# Shaping a nanobody against a LAGLIDADG homing endonuclease

The target was a homing endonuclease LAGLIDADG domain-containing protein from Thermofilaceae.

Target sequence, possibly a single domain: MSREPLRRVSYTERKSKKAEHGGVVQVCHFYPYTYSKKPEVSAVCPWSELVLFAESLGARLSGKRSLRVGDGVYKRLLVFGVVRERIRDPSKAGELREIVAGLDEYELHFWFAKFIAATERGRQALNRPARAFRVLYGLD

Starting nanobody, numbered sequentially rather than by an antibody scheme: QLQLVESGGGLVQAGGSMRLSCAASGSISNLSMGWHRQAPGKQRELVAAILLEIGPYDDSVKGRFTISRDNTKNTVYLQMNSLKVEDTAVYYCARGGLSRRRASYWGQGTQVTVSS

Structure prediction before any mutation:
Amino acid sequence: MSREPLRRVSYTERKSKKAEHGGVVQVCHFYPYTYSKKPEVSAVCPWSELVLFAESLGARLSGKRSLRVGDGVYKRLLVFGVVRERIRDPSKAGELREIVAGLDEYELHFWFAKFIAATERGRQALNRPARAFRVLYGLD
Amino acid sequence: QLQLVESGGGLVQAGGSMRLSCAASGSISNLSMGWHRQAPGKQRELVAAILLEIGPYDDSVKGRFTISRDNTKNTVYLQMNSLKVEDTAVYYCARGGLSRRRASYWGQGTQVTVSS
Repeated sequence: MSREPLRRVSYTERKSKKAEHGGVVQVCHFYPYTYSKKPEVSAVCPWSELVLFAESLGARLSGKRSLRVGDGVYKRLLVFGVVRERIRDPSKAGELREIVAGLDEYELHFWFAKFIAATERGRQALNRPARAFRVLYGLD
Repeated sequence: QLQLVESGGGLVQAGGSMRLSCAASGSISNLSMGWHRQAPGKQRELVAAILLEIGPYDDSVKGRFTISRDNTKNTVYLQMNSLKVEDTAVYYCARGGLSRRRASYWGQGTQVTVSS
């Protein structure tokens, strides 16, 4: 019970035709376990912003392109990344970090679960390693 | 302290629509906001939430409920369509990031009654 599995977040780079990205975007990948082969969610989010948020939550980098984090930090990073992908104004990132950091456990699980359920990869990953989680939080 | 006042409830026939409003005493632009409901004999449950200006709607409400906000009016809305008798409850507006254990966290709510 006191030994929570670590979760992994990493990123890759991809070409983008949008001028605002300078031709390259970073895609953050959220893995339910450090050994997972497929992410349960991926989101276009600057890696440096994700790292900044992780550090503000007390996490430390485990490598240049990856984080290994506990459940609470992982869920906040995932919620941040998915919402960050949808906003256009970079100055909102600070507000977003404060809001997501301040979510209580019930609200955090609500958003986390909705984002997981909305993606094909997230459903596949959640179905295998996190089924008990879905039942616990009523996420059929 | 931020005060939230719910309004817009009433009696409606099944299949009908209703829009609830939540007027805030101050800015809500940097807050997560949510609508909760409590049916007779049941625990309060979160129905819909909005994070920043983004809030994907959950398939669990089947496209029937829509949460939105107007930050210039410090107001959050819940549009409820295709109402069912099971939607009968007192509806409460709440901000995120505060302890739900505080009695002052919850307002009076607004009653929604759906008749068949």

All structures and changes in binding were predicted by computation, and none was checked by measurement.

## 1. S32D and G96S

The binder's S32 in CDR1 lightly brushed target I99, L103 and E107, while G96 in CDR3 grazed the same glutamate. Replacing them with aspartate and serine caused a large predicted loss, and the starting design remained the incumbent. No reliable binding pose emerged. The aspartate may have been repelled by target E107, but the two replacements were not separated.

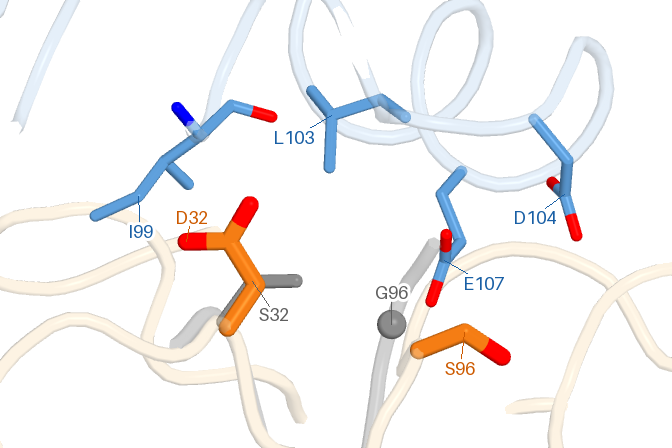
S32D and G96S overlaid on the incumbent's pose near target I99, L103 and E107, with old side chains gray, new ones orange and target residues blue. Dashes in these pictures mark polar contacts in a single prediction; some don't hold up in repeat predictions, and the text doesn't count them.

## 2. G96H

Binder G96, at the margin of target E107, was changed alone to histidine. Predicted affinity fell sharply. The mutant could not be placed with confidence, perhaps because the ring did not fit or because the loop relied on glycine's flexibility.

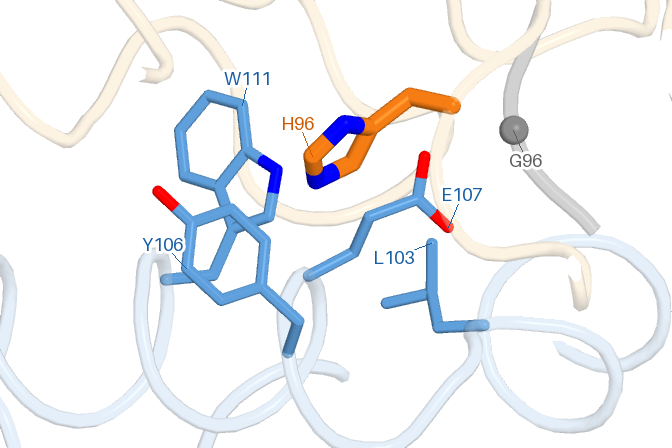
G96H overlaid on the incumbent's pose near target L103, Y106, E107 and W111.

## 3. L51I and R100W

The binder's L51 in CDR2 rested against target I99 and W111. Its R100 in CDR3 formed a salt bridge with target D104 and lay against Y106. The replacements were predicted to be damaging, and the pose was uncertain. Tryptophan cannot keep that salt bridge, and isoleucine branches closer to the backbone than leucine, so either could have contributed.

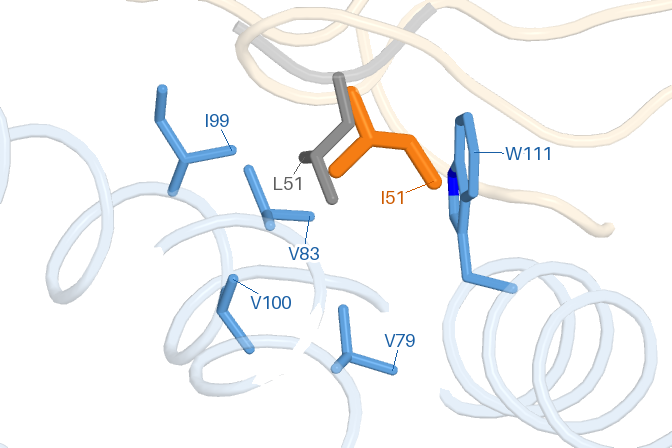
L51I overlaid on the incumbent's pose among target V79, V83, I99 and W111.

## 4. L52D and I54F

In CDR2, binder L52 nestled among target I87, L96 and I99, while binder I54 met target V83 and R86. The mutant showed a large predicted loss and no dependable pose. Burying a carboxylate among aliphatic side chains is costly, making L52D a plausible cause, although the bulkier phenylalanine may also have mattered.

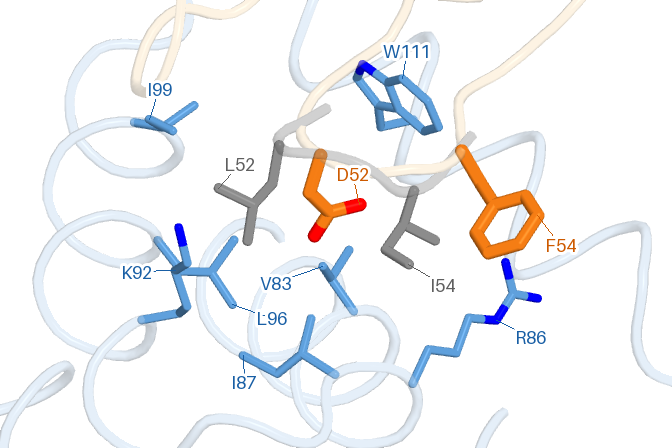
L52D and I54F overlaid on the incumbent's pose near target V83, R86, I87, L96 and I99.

## 5. L51F and G96E

This mutant put a ring at binder L51, which touched target I99 and W111, and an acid at binder G96, beside target E107. Predicted affinity dropped steeply. Without a trustworthy pose, crowding at position 51 and charge repulsion at position 96 remained only possibilities.

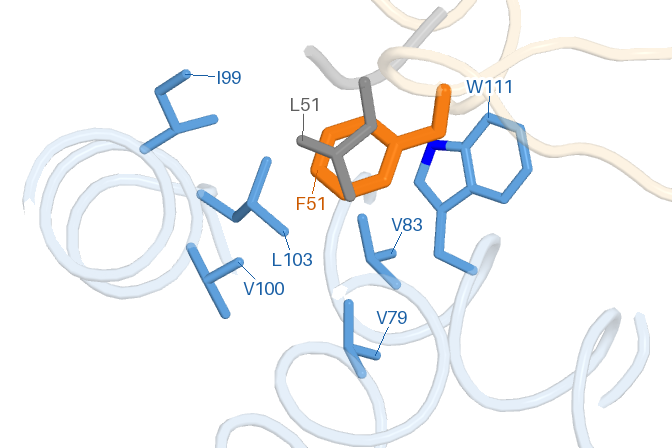
L51F among target V79, V83, I99, L103 and W111.

## 6. G96N and A103E

Both replacements lay in CDR3, where G96 skimmed target E107 and A103 had no steady partner. The pair gave a predicted gain and became the incumbent.

The binder shifted, bringing its N96 against target F110 and its R95 into a salt bridge with target E107. Binder L46 stopped packing against target Y106, and binder G97 lost its backbone hydrogen bond to E107. The new contacts may have outweighed those lost. Binder E103 still had no steady partner, but an indirect effect was possible, so neither replacement earned sole credit.

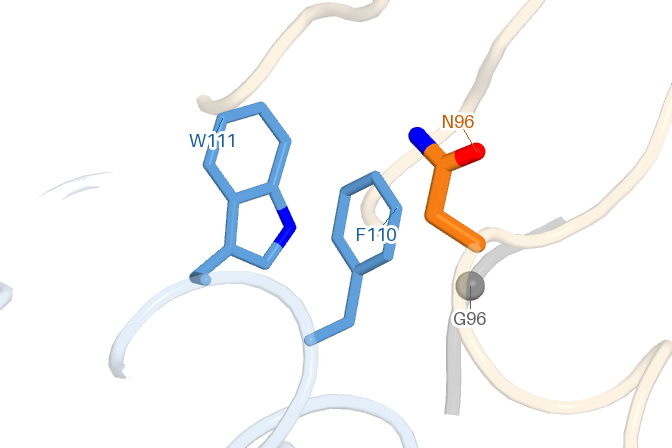
G96N beside target F110 and W111, with the earlier binder overlaid on the new pose.

## 7. L31Y

Binder L31 in CDR1, which made no lasting target contact, became tyrosine. Predicted affinity fell, and the incumbent stayed. The tyrosine only grazed target I99. In a shifted pose, binder N96 met target E107, but the salt bridge from binder R95 disappeared and binder K62 approached the like-charged target R121. These electrostatic changes may explain the loss.

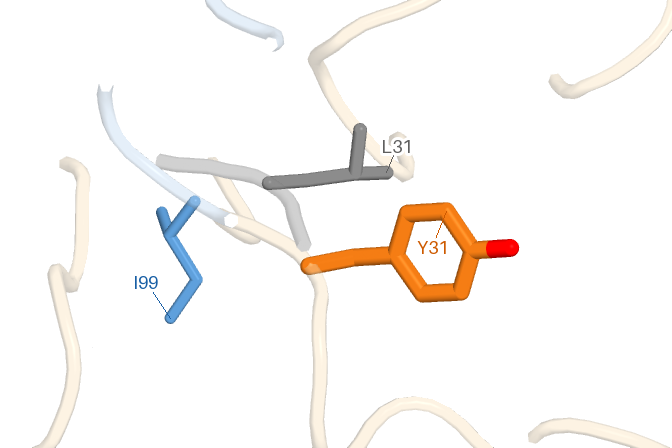
L31Y beside target I99.

## 8. R95Y and G97Y

Binder R95 held the salt bridge to target E107, and binder G97 lightly touched target Y106, E107 and F110. Tyrosines at both sites were predicted to be severely damaging. No convincing pose was found. Removing the positive charge while adding two large rings probably spoiled the fit of CDR3.

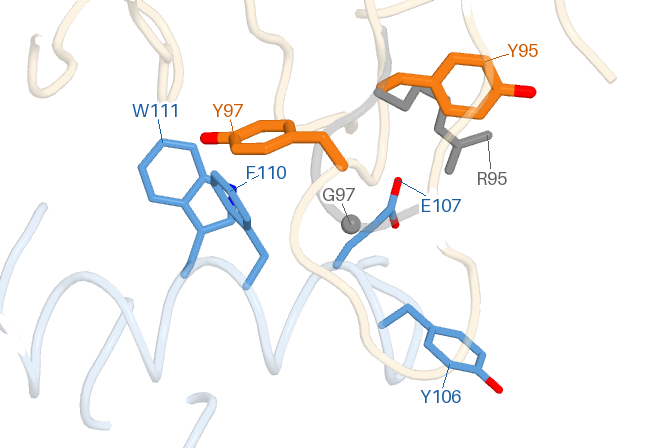
R95Y and G97Y overlaid on the incumbent's pose near target Y106, E107 and F110.

## 9. S32V and N96E

In the incumbent, binder S32 lay against target W111 and hydrogen-bonded to it, while binder N96 leaned on target F110. The replacements brought a large predicted loss and left the pose unresolved. Valine lacks serine's hydroxyl, and glutamate would add negative charge near target E107. Either might have been responsible.

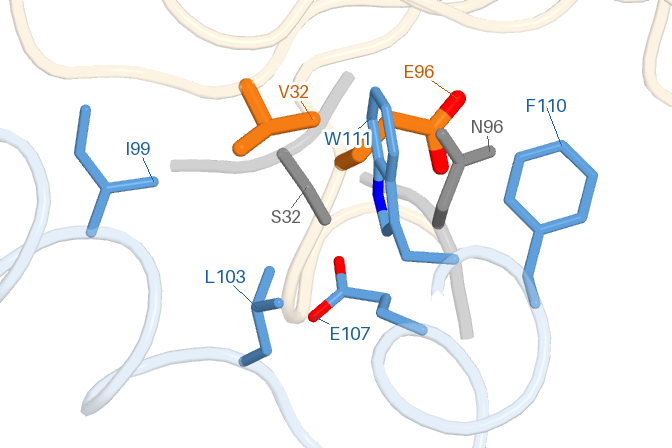
S32V and N96E with target E107, F110 and W111.

## 10. L52E and N96Y

Binder L52 contacted target I87, E95, L96 and I99, and binder N96 contacted target F110. Predicted affinity fell far below the incumbent's, with no credible pose. As in mutant 4, an acid at position 52 probably suited the largely nonpolar patch poorly, though again a second replacement clouded the cause.

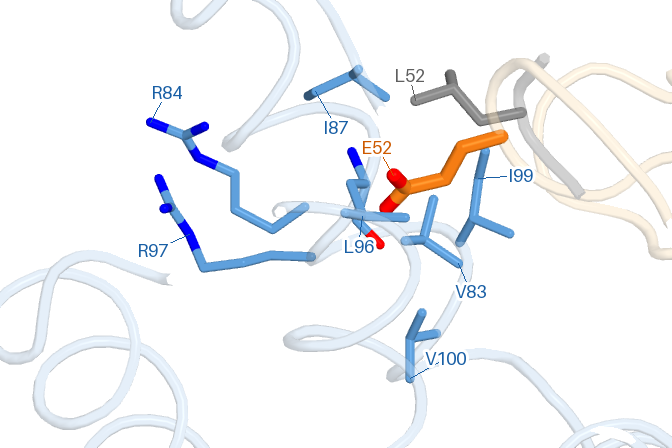
L52E overlaid on the incumbent's pose among target V83, I87, L96 and I99.

## 11. N96R

Arginine alone replaced binder N96, which rested on target F110. The predicted loss was large, and the mutant had no well-defined pose. A positive charge was thus not enough, despite the nearby target E107. Arginine may have been too long for this part of the loop.

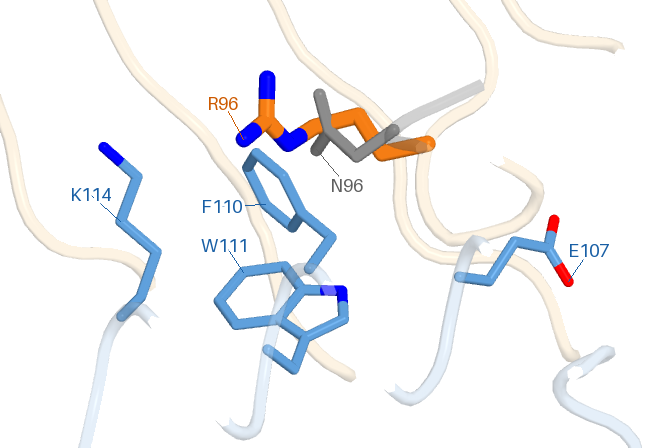
N96R overlaid on the incumbent's pose near target E107, F110, W111 and K114.

## 12. L31Y and P56M

Tyrosine again replaced binder L31, which lacked a steady contact, and methionine replaced P56 in CDR2, which sat against target W111. The combination was predicted to be advantageous, and both replacements were carried forward.

Binder M56 reached across target F110, W111, K114 and F115, whereas binder Y31 merely brushed target I99. The pose moved, bringing binder L98 onto target F110 and breaking the salt bridge from binder R95. Because L31Y alone had lowered predicted affinity in the same background, the gain pointed to P56M. Its flexible, nonpolar side chain probably covered the aromatic surface more fully than proline could.

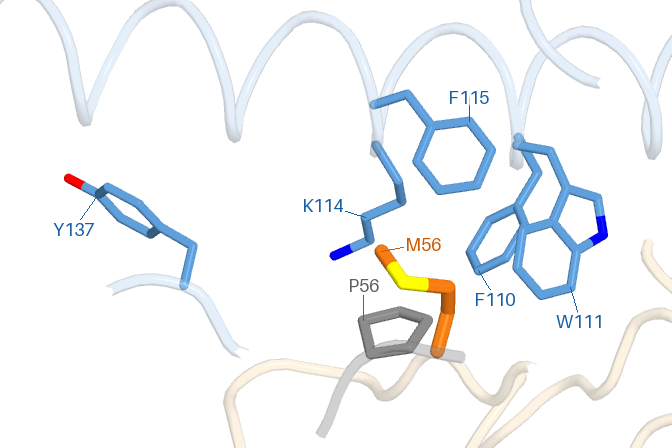
P56M with target F110, W111, K114 and F115.

## 13. S32V and L52H

Binder S32 now only skimmed target I99, L103 and W111, while binder L52 lay against target I87, K92, E95 and L96. The mutant gave a predicted loss. Its V32 packed against target W111, and its H52 kept leucine's partners and added target I99, but binder M56 lost target F110. That lost contact, or a polar ring in a greasy site, may have outweighed the added packing.

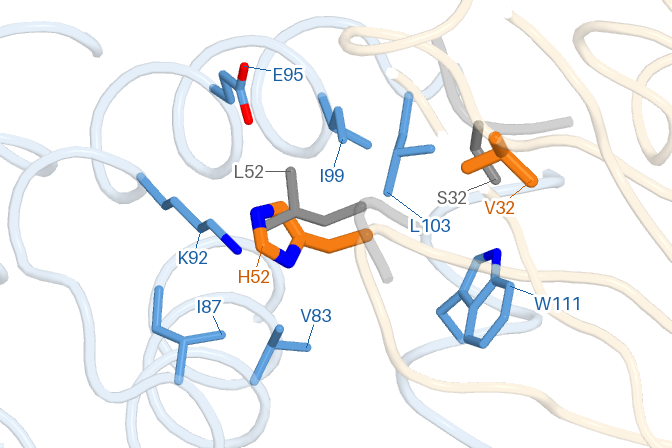
S32V and L52H with target I87, K92, E95, I99 and W111.

## 14. L52I and E53I

Binder L52 touched target I87, K92, E95 and L96. Its neighbor E53 touched target I87 and formed a salt bridge with K92. With isoleucine at both positions, predicted affinity fell steeply.

Binder I52 met target E95, L96 and I99, and binder I53 kept only target I87. A hydrogen bond from binder N30 to target E98 also vanished. Lost polar interactions and altered branching were both plausible causes.

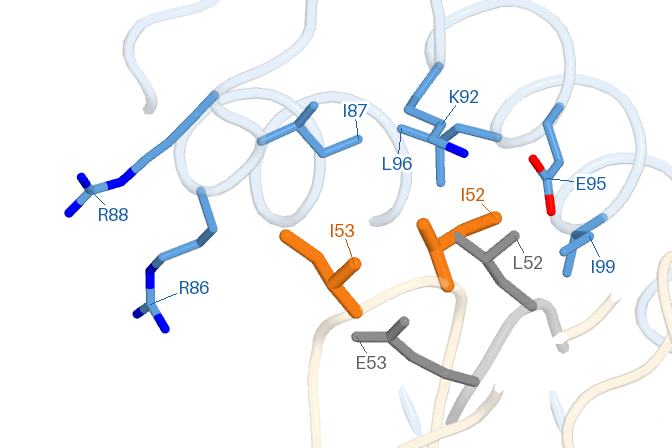
L52I and E53I with target I87, K92, E95, L96 and I99.

## 15. M56F and R100F

Binder M56 spanned target F110, W111, K114 and F115, and binder R100 lay along target Y106. Two phenylalanines were predicted to be damaging. Binder F56 no longer reached target F110, and binder F100 met target L139 instead of Y106. New packing of binder S32 on target W111 and binder R101 on target Y106 apparently did not compensate. A rigid ring may have followed the surface less well than methionine, though its effect was not isolated.

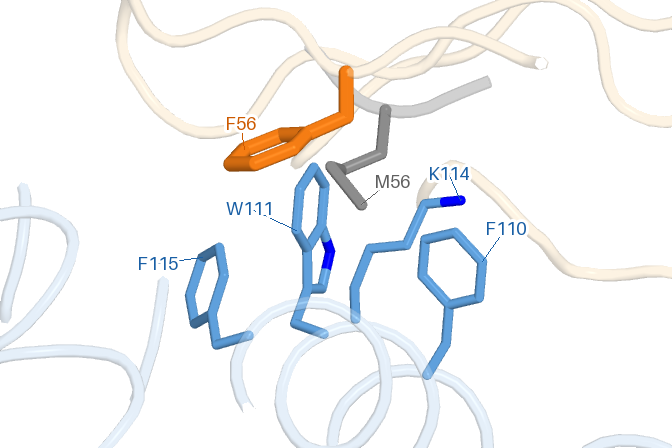
M56F with target F110, W111, K114 and F115.

## 16. S99T

Binder S99 in CDR3, which rested against target Y106, became threonine. Predicted affinity rose, and the mutant became the incumbent.

Its T99 hydrogen-bonded to target D104 and packed against E107. Binder L46 gained packing and a backbone hydrogen bond with target Y106, while binder E53 traded its salt bridge with target K92 for a hydrogen bond to the backbone of target R88. Binder N30 lost its bond to target E98, and binder L98 left target F110. Threonine's extra methyl group may have positioned the hydroxyl and adjusted how the binder sat.

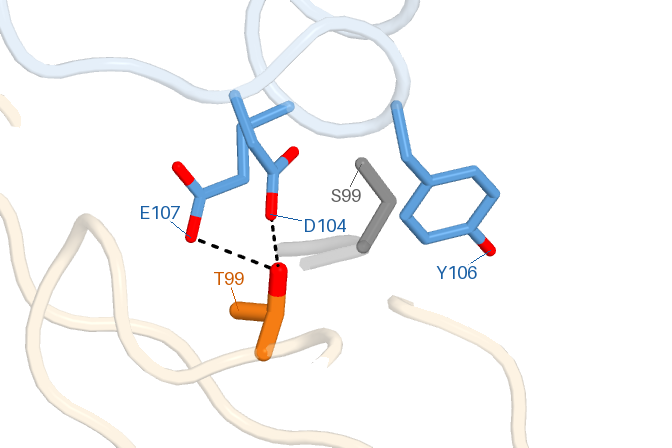
S99T with target D104, Y106 and E107, with the earlier binder overlaid on the new pose.

## The resulting design and the target's preferences

The best design carried L31Y, P56M, G96N, S99T and A103E. Its predicted gain over the start was large, and its interface was modelled with moderate confidence.

Final sequence: QLQLVESGGGLVQAGGSMRLSCAASGSISNYSMGWHRQAPGKQRELVAAILLEIGMYDDSVKGRFTISRDNTKNTVYLQMNSLKVEDTAVYYCARNGLTRRRESYWGQGTQVTVSS

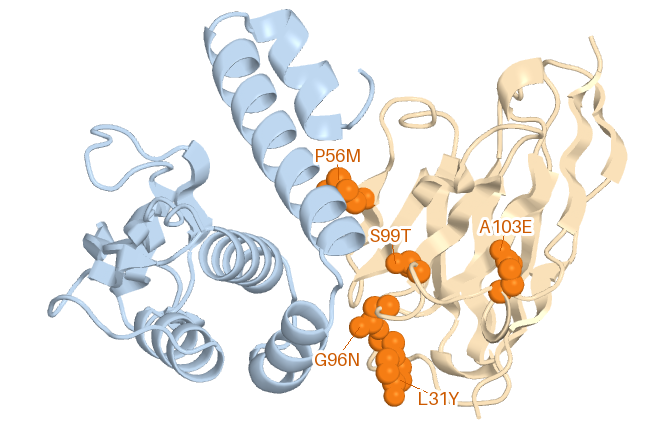
The whole final complex, with the target pale blue, the binder pale orange and side chains that differ from the start as orange spheres.

The predictions favored a nonpolar CDR2 over the target's helices. Binder A49, L51, L52 and I54 together covered target V83, I87, L96, I99, F110 and W111, and a flexible methionine at binder position 56 extended that cover to target K114 and F115.

Around this core, they favored polar contacts: binder E53 with the backbone of target R88, framework D59 with target K114, and the backbones of binder L46 and G97 with target Y106 and E107, respectively. In CDR3, threonine at 99 suited target D104, beside the retained binder R100. Asparagine, introduced together with A103E, was the only replacement at binder position 96 to accompany a predicted gain.

The predictions argued most directly against histidine or arginine at binder position 96. Paired replacements also cautioned against acids at 32, 52 or 96, valine at 32, changing the leucines at 51 and 52, and aromatic rings at 54, 56, 95, 97 or 100.